User: How does this nanobody sit on its target, a CinA C-terminal domain-containing protein?

Target: MEELIERIHTLCLKTKLTLATAESCTGGRLASLLTSISGASNVFRSGVIAYSADCKTSLLGVSADLITKHTVVSSEVAEAMACGVTQLIKADIGLATTGIAGPTGGTKQTPVGSVWIALNYREKTSSRLLHLSGNRAEIIEQTCHELLTELRQMLQTLADE

Starting design: QVQLVETGGGLVQPGGSLRLSCTASGFIFNVFGVTWYRQAPGKQRELVAVIFIRFGITNYTDSVRGRFTISRDNTKNMVYLQMNSLKPEDTAVYYCNVSSNSSWGQGTQVTVSS

Backbone model:
Amino acid sequence: MEELIERIHTLCLKTKLTLATAESCTGGRLASLLTSISGASNVFRSGVIAYSADCKTSLLGVSADLITKHTVVSSEVAEAMACGVTQLIKADIGLATTGIAGPTGGTKQTPVGSVWIALNYREKTSSRLLHLSGNRAEIIEQTCHELLTELRQMLQTLADE
Amino acid sequence: QVQLVETGGGLVQPGGSLRLSCTASGFIFNVFGVTWYRQAPGKQRELVAVIFIRFGITNYTDSVRGRFTISRDNTKNMVYLQMNSLKPEDTAVYYCNVSSNSSWGQGTQVTVSS
């Protein structure tokens, strides 16, 4: 994890890109990781913990109709969170997490460990559903690791252009 | 999980061209990036090219830059690797994959030989 964070910061400085986070199930852990090293303020601008459904609307501008139609554990809501935080914070990249960290709150259709990660860059978004195992803390940590791994790969690709 | 299948390999002379195809059983949208790798006998698998489908971002390892082009057909659930000006050093089994997938397909053999 520590090497991954250092690499992300190095790449963000090289590409002159800034980050913002919109977190639900990770509860601020993603932002905590991104700020864990000296000089983080050159890269990380801000984060929002939009933990309840109505706060996703009021803080990030996620449509209430979108939440009703797709639920908060969906690609649509995760992507809207990432887009909303990018616009709110005026960052270059928005990162979002929403899902079921457990041990309760899962259903047959959306079991514990079902987590959407999303990334917004230049008004385009991508998302992926994770199928994670372990306790609550492990699911949260794995979620952050998966999203940060995707971010590093994208930043490396941009840096090599 | 996404299952990816590689096709389009073959035997070709130096300077020739091939187009590899990566197809999914299921859905490619909602993945961040699709990567072509290659593995020559006795060597480790190496990254060749990557496309971030939603972002339209592409990149290549230096040895293929300018000769290979990764692309997506938006109307088909396919990612392509167009390989031009092929060299004997490009001989390998080519695989496509996504960052979260730990499984590998069979790959497709590319052999560049006079």
């Amino acid at each position: 994890m520590e090497e991954l964070i250092e690499r992300i910061h190095t790449l963000c400085l090289k590409t002159k890109l800034t980050l913002a986070t919109a977190e639900s199930c990770t509860g601020g852990r993603l932002a905590s990781l991104l700020t864990s090293i000296s000089g983080a303020s050159n890269v990380f601008r801000s984060g929002v913990i939009a933990y309840s459904a109505d706060c996703k609307t009021s803080l990030l501008g996620v449509s209430a109709d979108l939440i009703t139609k797709h639920t908060v554990v969906s690609s649509e809501v995760a992507e809207a969170m990432a887009c909303g935080v990018t616009q709110l914070i005026k960052a270059d990249i928005g990162l979002a997490t929403t899902g079921i960290a457990g041990p309760t709150g899962g259903t047959k259709q959306t079991p514990v460990g079902s987590v959407w990660i999303a990334l917004n860059y230049r008004e385009k978004t991508s998302s992926r559903l994770l199928h994670l195992s372990g306790n609550r803390a492990e699911i949260i940590e794995q979620t952050c690791h998966e999203l940060l791994t995707e971010l590093r790969q994208m930043l490396q690709t941009l840096a090599d252009e | 999980q996404v299952q990816l299948v590689e096709t389009g390999g073959g035997l070709v002379q130096p300077g020739g061209s091939l187009r590899l195809s990566c197809t999914a059983s299921g859905f490619i949208f909602n993945v961040f990036g699709v990567t072509w790798y290659r593995q020559a006998p006795g060597k480790q698998r190496e990254l060749v090219a990557v496309i971030f489908i939603r972002f339209g971002i592409t990149n290549y390892t230096d040895s293929v830059r300018g000769r290979f082009t990764i692309s997506r057909d938006n109307t088909k659930n396919m990612v392509y690797l167009q390989m031009n000006s092929l060299k004997p050093e490009d001989t390998a089994v080519y695989y496509c994959n996504v960052s979260s997938n730990s499984s590998w397909g069979q790959g497709t053999q590319v052999t560049v030989s006079s």

Advisor: All structures and binding effects here are predicted, not measured. Numbering is sequential along each chain, with no antibody scheme.

The binder lies across the target's strands and a neighbouring helix. In CDR1, Phe32 rests against target Ile117, Leu119, Ser126 to Arg128 and Glu150. In CDR2, Phe52 meets the helix, Phe55 reaches between the strands and target Met154, and Arg54 forms a salt bridge with target Glu79. In CDR3, Ser99 hydrogen-bonds to target Glu150.

User: Does Gly33Arg/Phe52Trp make it bind better?

Advisor: Yes, predicted binding rises sharply. Gly33 in CDR1 has no steady contact, whereas Arg33 forms a salt bridge with target Glu150 and leans on Gln153. Trp52 keeps the contacts with target Gln153, Met154 and Thr157 and adds a hydrogen bond to Thr157, which a phenyl ring cannot supply. Either edit may drive the gain, and both carry forward in the current lead.

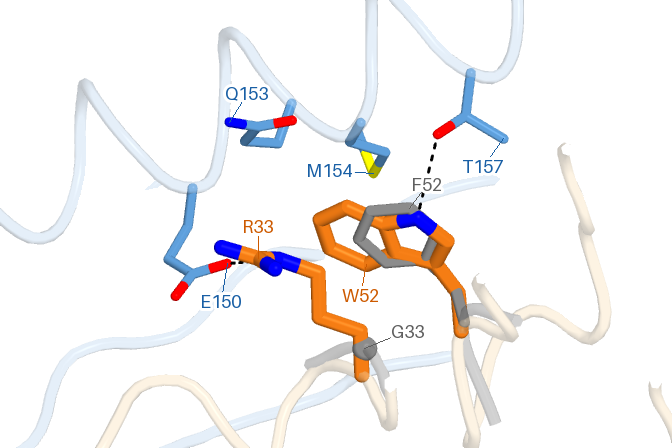
Gly33Arg/Phe52Trp, with old side chains gray and new ones orange, beside target Glu150, Gln153, Met154 and Thr157 in blue. The close-ups each come from a single predicted structure, whose polar contacts are dashed; the text counts only contacts that most of the models share.

User: Could Val31Asn/Phe55Ala/Ser99Trp boost affinity?

Advisor: No, it is expected to reduce binding severely. No reliable pose emerges, so reasons are inferred from the current lead. Alanine cannot fill Phe55's space against target Leu119, Tyr121 and Met154, and tryptophan may crowd the spot where Ser99 bonds to target Glu150.

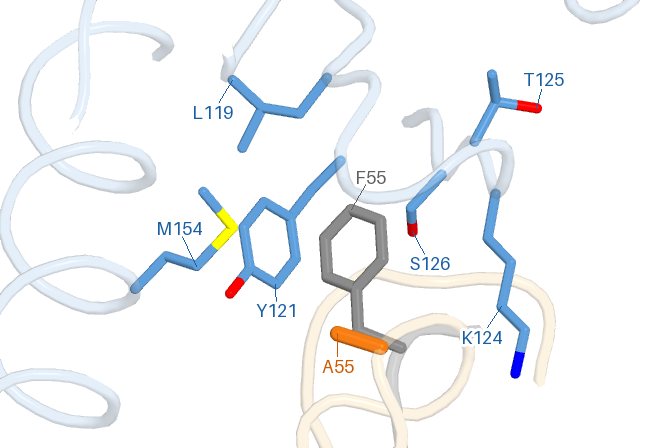
Phe55Ala, overlaid on the earlier pose, with target Leu119, Tyr121 and Met154.

User: Any binding benefit from Val31Gln/Trp52Phe?

Advisor: None, it is a large predicted liability, and the candidate's placement is uncertain. Phe52 would give up the hydrogen bond to target Thr157. Val31 bonds to target Ser126 through its backbone, which glutamine could also do, though the longer side chain might disturb CDR1.

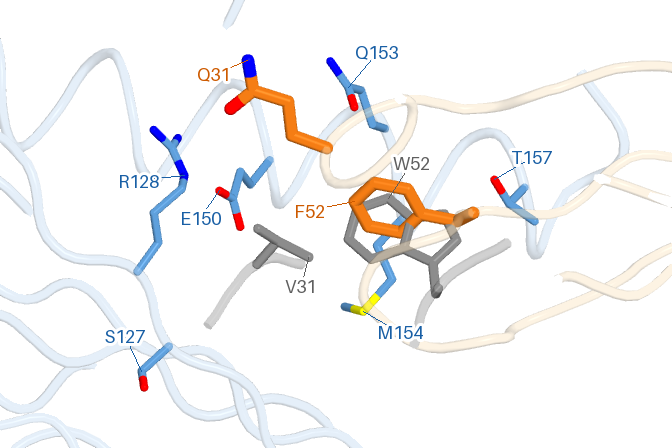
Val31Gln/Trp52Phe with target Ser127, Arg128, Gln153 and Thr157.

User: How does Phe55Trp/Thr58Leu bind compared with the current lead?

Advisor: Its modelled binding is about the same. Trp55 covers the same patch as phenylalanine and adds a hydrogen bond to the backbone of target Tyr121, while binder Ile57 loses target Leu158. CDR2 position 58 only grazes the target either way. The larger ring seems tolerated, but the current lead stays.

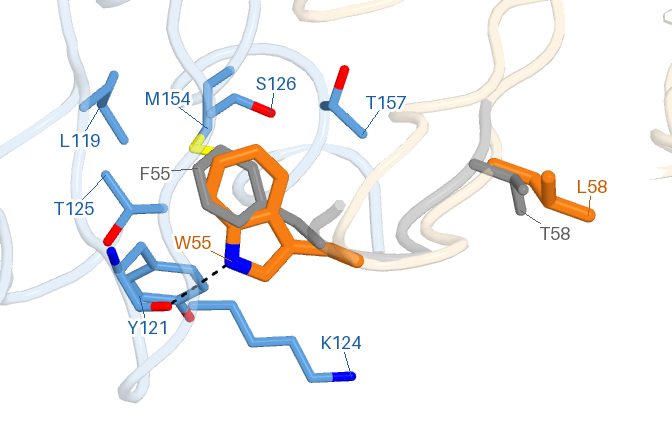
Phe55Trp/Thr58Leu with target Leu119, Tyr121, Met154 and Thr157.

User: I need a binder at least as good as the current lead. Does Phe32Asp/Thr58Ile/Ser99Thr clear that bar?

Advisor: No, it is predicted to fall far short and finds no convincing pose. The likeliest cause is replacing the Phe32 ring with a charge beside target Ile117, Leu119 and acidic Glu150, although the other edits may contribute.

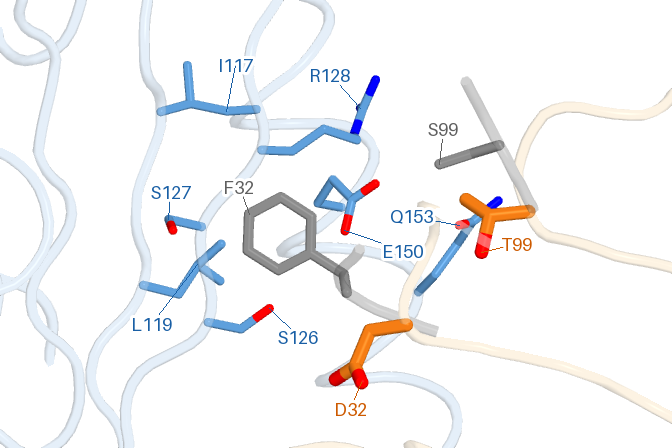
Phe32Asp/Ser99Thr with target Ile117, Leu119, Arg128 and Glu150.

User: Would Asn59Tyr/Ser100Leu be a stronger or a weaker candidate?

Advisor: Much weaker, by prediction. Asn59 in CDR2 hydrogen-bonds to target Asp160, which tyrosine only brushes. Leu100 in CDR3 settles against target Arg128, and binder Ile57 regains target Tyr121, without rescuing the design. Bulk may be unwelcome at 59, but the contacts do not explain so large a drop.

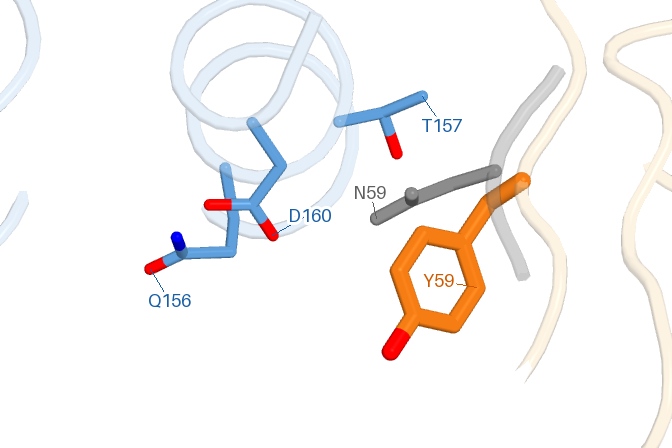
Asn59Tyr with target Gln156, Thr157 and Asp160.

User: Does Phe55Asp/Ser100Asp improve binding?

Advisor: No, computed binding is far worse, with no dependable pose. Asp55 would put a charge against the greasy side chains of target Leu119 and Met154, probably at a high cost in lost hydration. Ser100 hardly reaches target Arg128, so that edit's share is unclear.

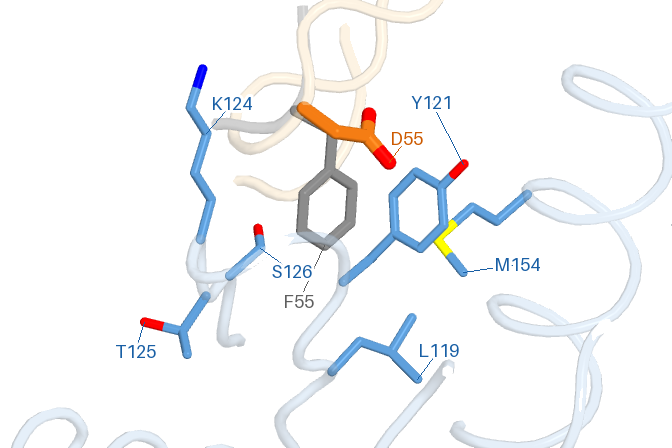
Phe55Asp, overlaid on the earlier pose, with target Leu119, Tyr121 and Met154.

User: Could Phe55Ser/Asn59Ile/Ser99Arg raise affinity?

Advisor: No, expected affinity drops steeply, and the binder cannot be placed reliably. Serine probably leaves Phe55's patch uncovered, isoleucine cannot reproduce Asn59's side-chain hydrogen bonding, and Arg99 may be repelled by target Arg128.

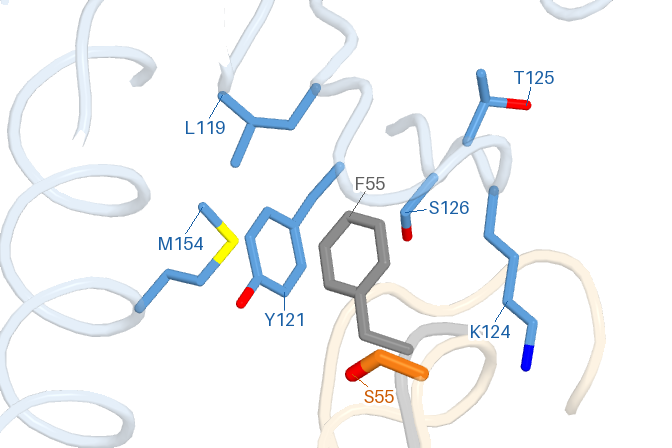
Phe55Ser, overlaid on the earlier pose, with target Leu119, Lys124 and Met154.

User: Any benefit from Phe32Ser/Trp52Phe?

Advisor: None, it carries a heavy predicted penalty and leaves the pose unresolved. Serine removes the ring that spans the target's strands and Glu150, while Phe52 cannot hydrogen-bond to target Thr157. The candidate plausibly loosens CDR1 and CDR2 at once.

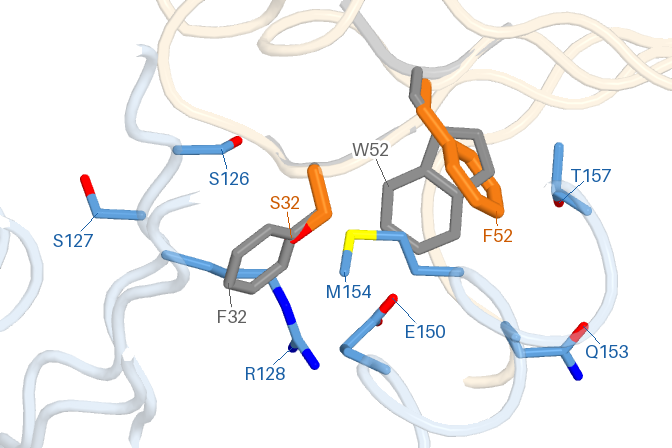
Phe32Ser/Trp52Phe, overlaid on the earlier pose, with target Ser126, Arg128, Glu150 and Thr157.

User: Describe how Asn30Gln/Trp52Val compares with the current lead.

Advisor: It is modelled to bind far more weakly, without a clear pose. Valine is probably too short to cover target Gln153, Met154 and Thr157 as Trp52 does. Lengthening Asn30 in CDR1 could also upset its fit against target Trp116.

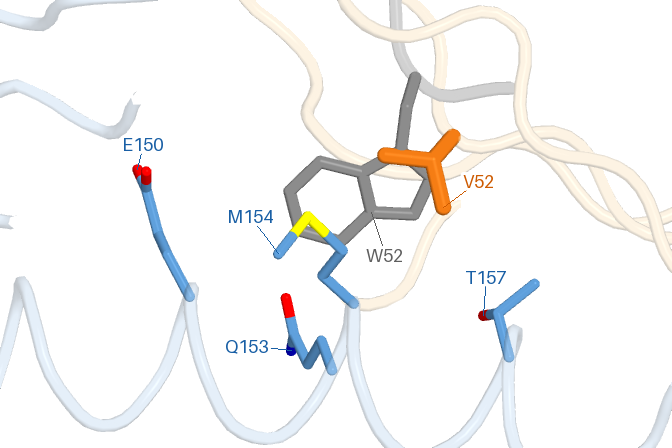
Trp52Val with target Gln153, Met154 and Thr157.

User: Does Arg33Lys/Ile57Val at least match the current lead?

Advisor: No, predicted binding is far below it, and no trustworthy pose appears. Lysine keeps the charge but lacks the flat, forked group that arginine offers target Glu150. Valine shortens a CDR2 side chain resting on target Thr157 and Leu158. Exact shape may matter at either site.

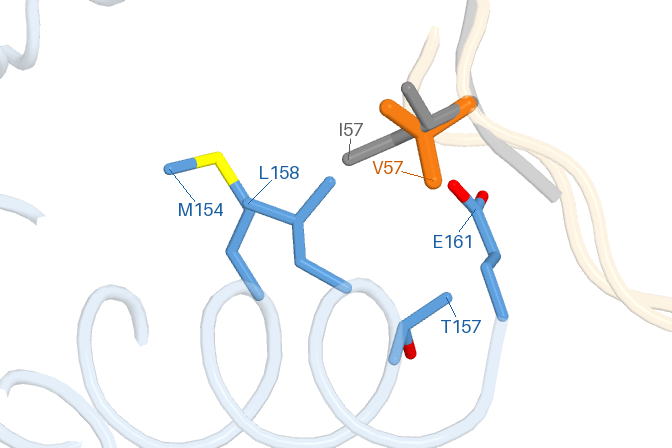
Ile57Val with target Met154, Thr157 and Leu158.

User: Is Phe55Thr/Ile57Thr stronger or weaker?

Advisor: Far weaker, the prediction suggests, with its placement in doubt. Both edits make hydrophobic CDR2 residues smaller and more polar, which likely suits target Leu119, Met154 and Leu158 poorly.

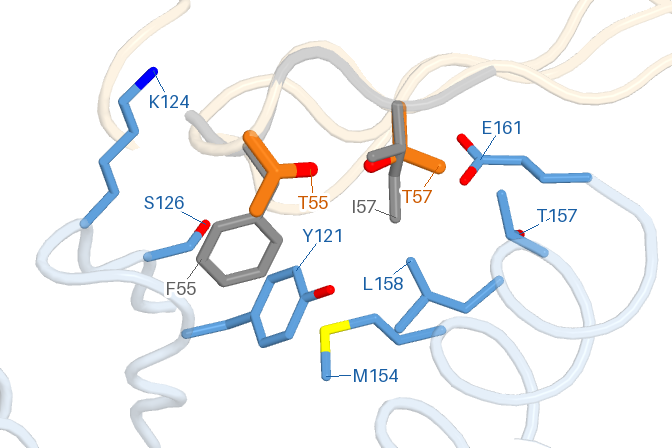
Phe55Thr/Ile57Thr, overlaid on the earlier pose, with target Tyr121, Met154 and Leu158.

User: Does Trp52Gly/Arg54Tyr/Phe55Val bind better?

Advisor: No, computed binding is much worse, and no firm pose is found. Glycine strips away Trp52's contact with the target helix, tyrosine cannot keep Arg54's salt bridge to target Glu79, and valine has less reach than Phe55. These losses cannot be weighed separately.

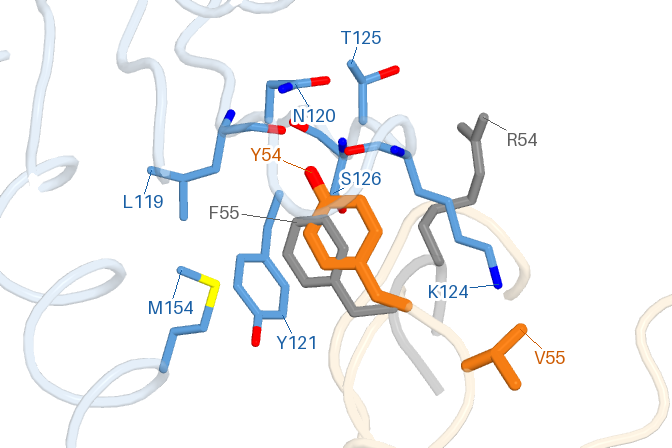
Arg54Tyr/Phe55Val, overlaid on the earlier pose, with target Tyr121, Thr125, Ser126 and Met154.

User: Could Arg54His/Phe55Leu/Ser99Asp boost affinity?

Advisor: Yes, it is expected to boost binding. Asp99 trades serine's hydrogen bond to target Glu150 for a salt bridge with target Arg128, despite Glu150's like charge nearby. His54 still touches target Ser126 but loses the bonds to Glu79 and the Thr125 backbone. Leu55 keeps target Lys124 to Ser126 and Met154 while releasing Leu119 and Tyr121. Binder Asn59 also shifts its hydrogen bond from target Asp160 to the Thr157 backbone.

The new salt bridge may outweigh the losses, though no candidate isolates it. All three edits join the current lead.

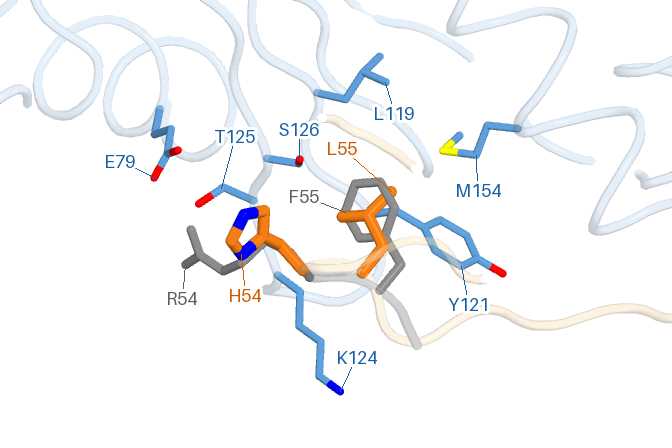
Arg54His/Phe55Leu with target Glu79, Lys124, Ser126 and Met154.

User: Any gain from Arg33Phe/His54Arg?

Advisor: None, it is a serious predicted liability, with no credible pose. Phenylalanine cannot form Arg33's salt bridge with target Glu150. That is the likelier cause, since earlier leads accommodate Arg54, albeit with different neighbours.

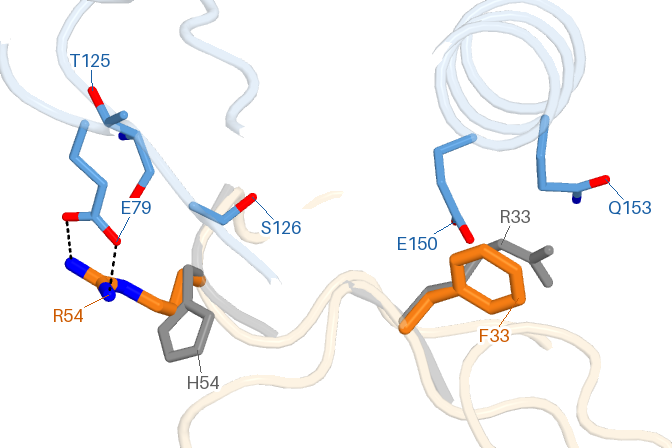
Arg33Phe/His54Arg with target Glu79, Ser126, Glu150 and Gln153.

User: How does Asn59Gly/Ser100Asn compare with the current lead?

Advisor: It is modelled to bind more tightly. The edited positions give up their hydrogen bonds, 59 to target Thr157 and 100 to target Glu150, and only skim the surface. Elsewhere, the backbones of binder Val31 and Tyr60 gain bonds to target Ser126 and Glu161, respectively. Binder Ile57 reaches target Met154, while Trp52 loses its packing against target Thr157. Glycine's flexibility may let the binder settle differently, but Asn100 could contribute too. Both edits carry forward.

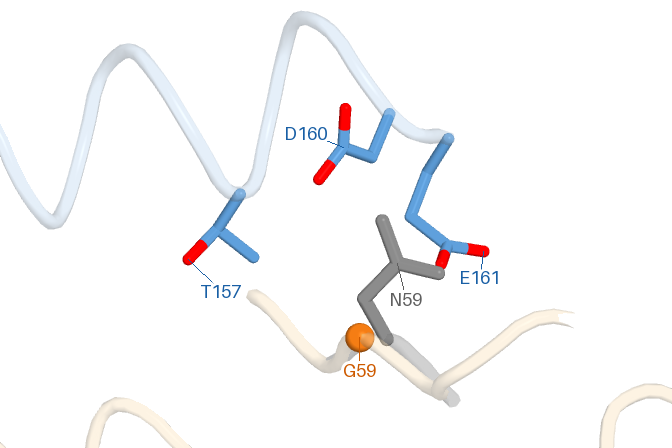
Asn59Gly with target Thr157, Asp160 and Glu161.

User: Does Phe32Tyr/Gly56Leu clear the bar this lead sets?

Advisor: No, its predicted binding falls far short. Tyr32 hydrogen-bonds to target Arg128 and Glu150 but loses Ile117, Leu119, Ser126 and Ser127. Binder Asn30 and Val31 also let go of target Trp116 and Ser126. New contacts, including Leu56 in CDR2 against target Lys124, do not compensate. The hydroxyl may draw CDR1 off the strands, or losing glycine may strain CDR2.

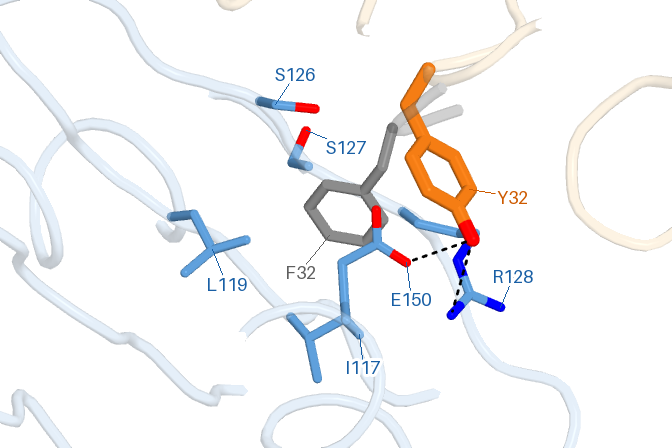
Phe32Tyr with target Ile117, Leu119, Arg128 and Glu150.

User: Would Trp52Asn/His54Asn be stronger or weaker?

Advisor: Much weaker, as computed, and its pose is uncertain. Asparagine can hydrogen-bond but probably cannot replace Trp52's broad face against target Gln153 and Met154. His54's contact with target Ser126 may suffer too.

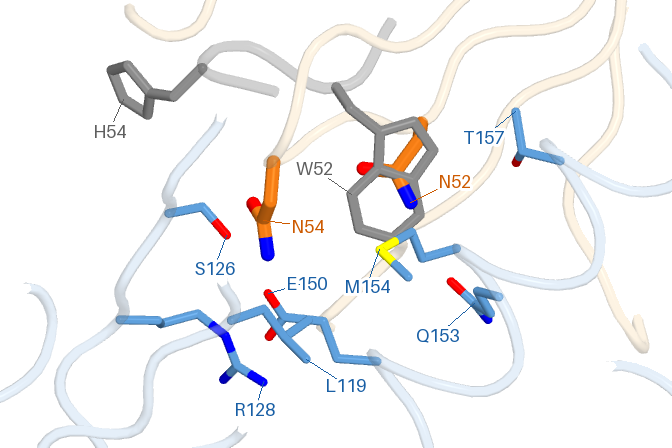
Trp52Asn/His54Asn with target Ser126, Gln153, Met154 and Thr157.

User: Which design is best overall?

Advisor: The one carrying Gly33Arg/Phe52Trp/Arg54His/Phe55Leu/Asn59Gly/Ser99Asp/Ser100Asn. It is predicted to bind far better than the starting design, and its interface is modelled with confidence.

Final design: QVQLVETGGGLVQPGGSLRLSCTASGFIFNVFRVTWYRQAPGKQRELVAVIWIHLGITGYTDSVRGRFTISRDNTKNMVYLQMNSLKPEDTAVYYCNVDNNSSWGQGTQVTVSS

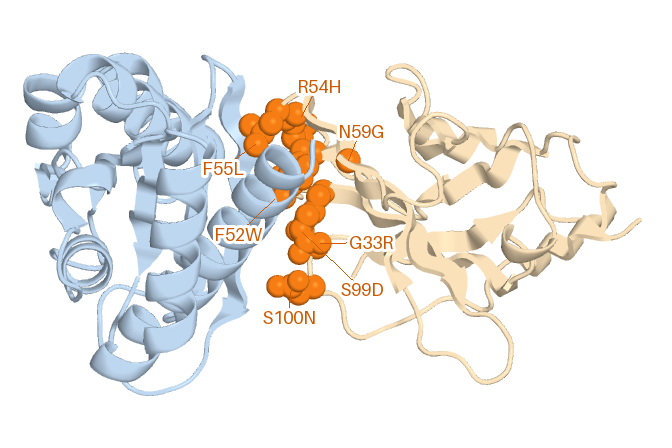
The final complex, with the target pale blue, the binder pale orange and side chains that differ from the start as orange spheres.

User: What does this target want from a binder?

Advisor: The predictions favor a hydrophobic core with matched charges beside it, though the edits come in groups, so each role is inferred. On the binder, the core is Phe32 against the strands, Trp52 on the helix, a sizeable hydrophobic residue at 55 (leucine, phenylalanine or tryptophan) and Ile57 near target Met154 and Leu158.

Binder Arg33 pairs with target Glu150, and binder Asp99 with target Arg128. Position 54 can do without its salt bridge in this combination. At one edge, binder Asn30 and Val31 hold target Trp116, Ser126 and Ser127. At the other, next to Gly59, framework Tyr60 and Arg65 engage target Glu161.

The predictions disfavor small or polar replacements at 32, 52, 55 and 57, losing arginine at 33 and, more tentatively, bulk at 59. Even conservative edits such as Phe32Tyr, Arg33Lys and Ile57Val appear in candidates with far weaker predicted binding.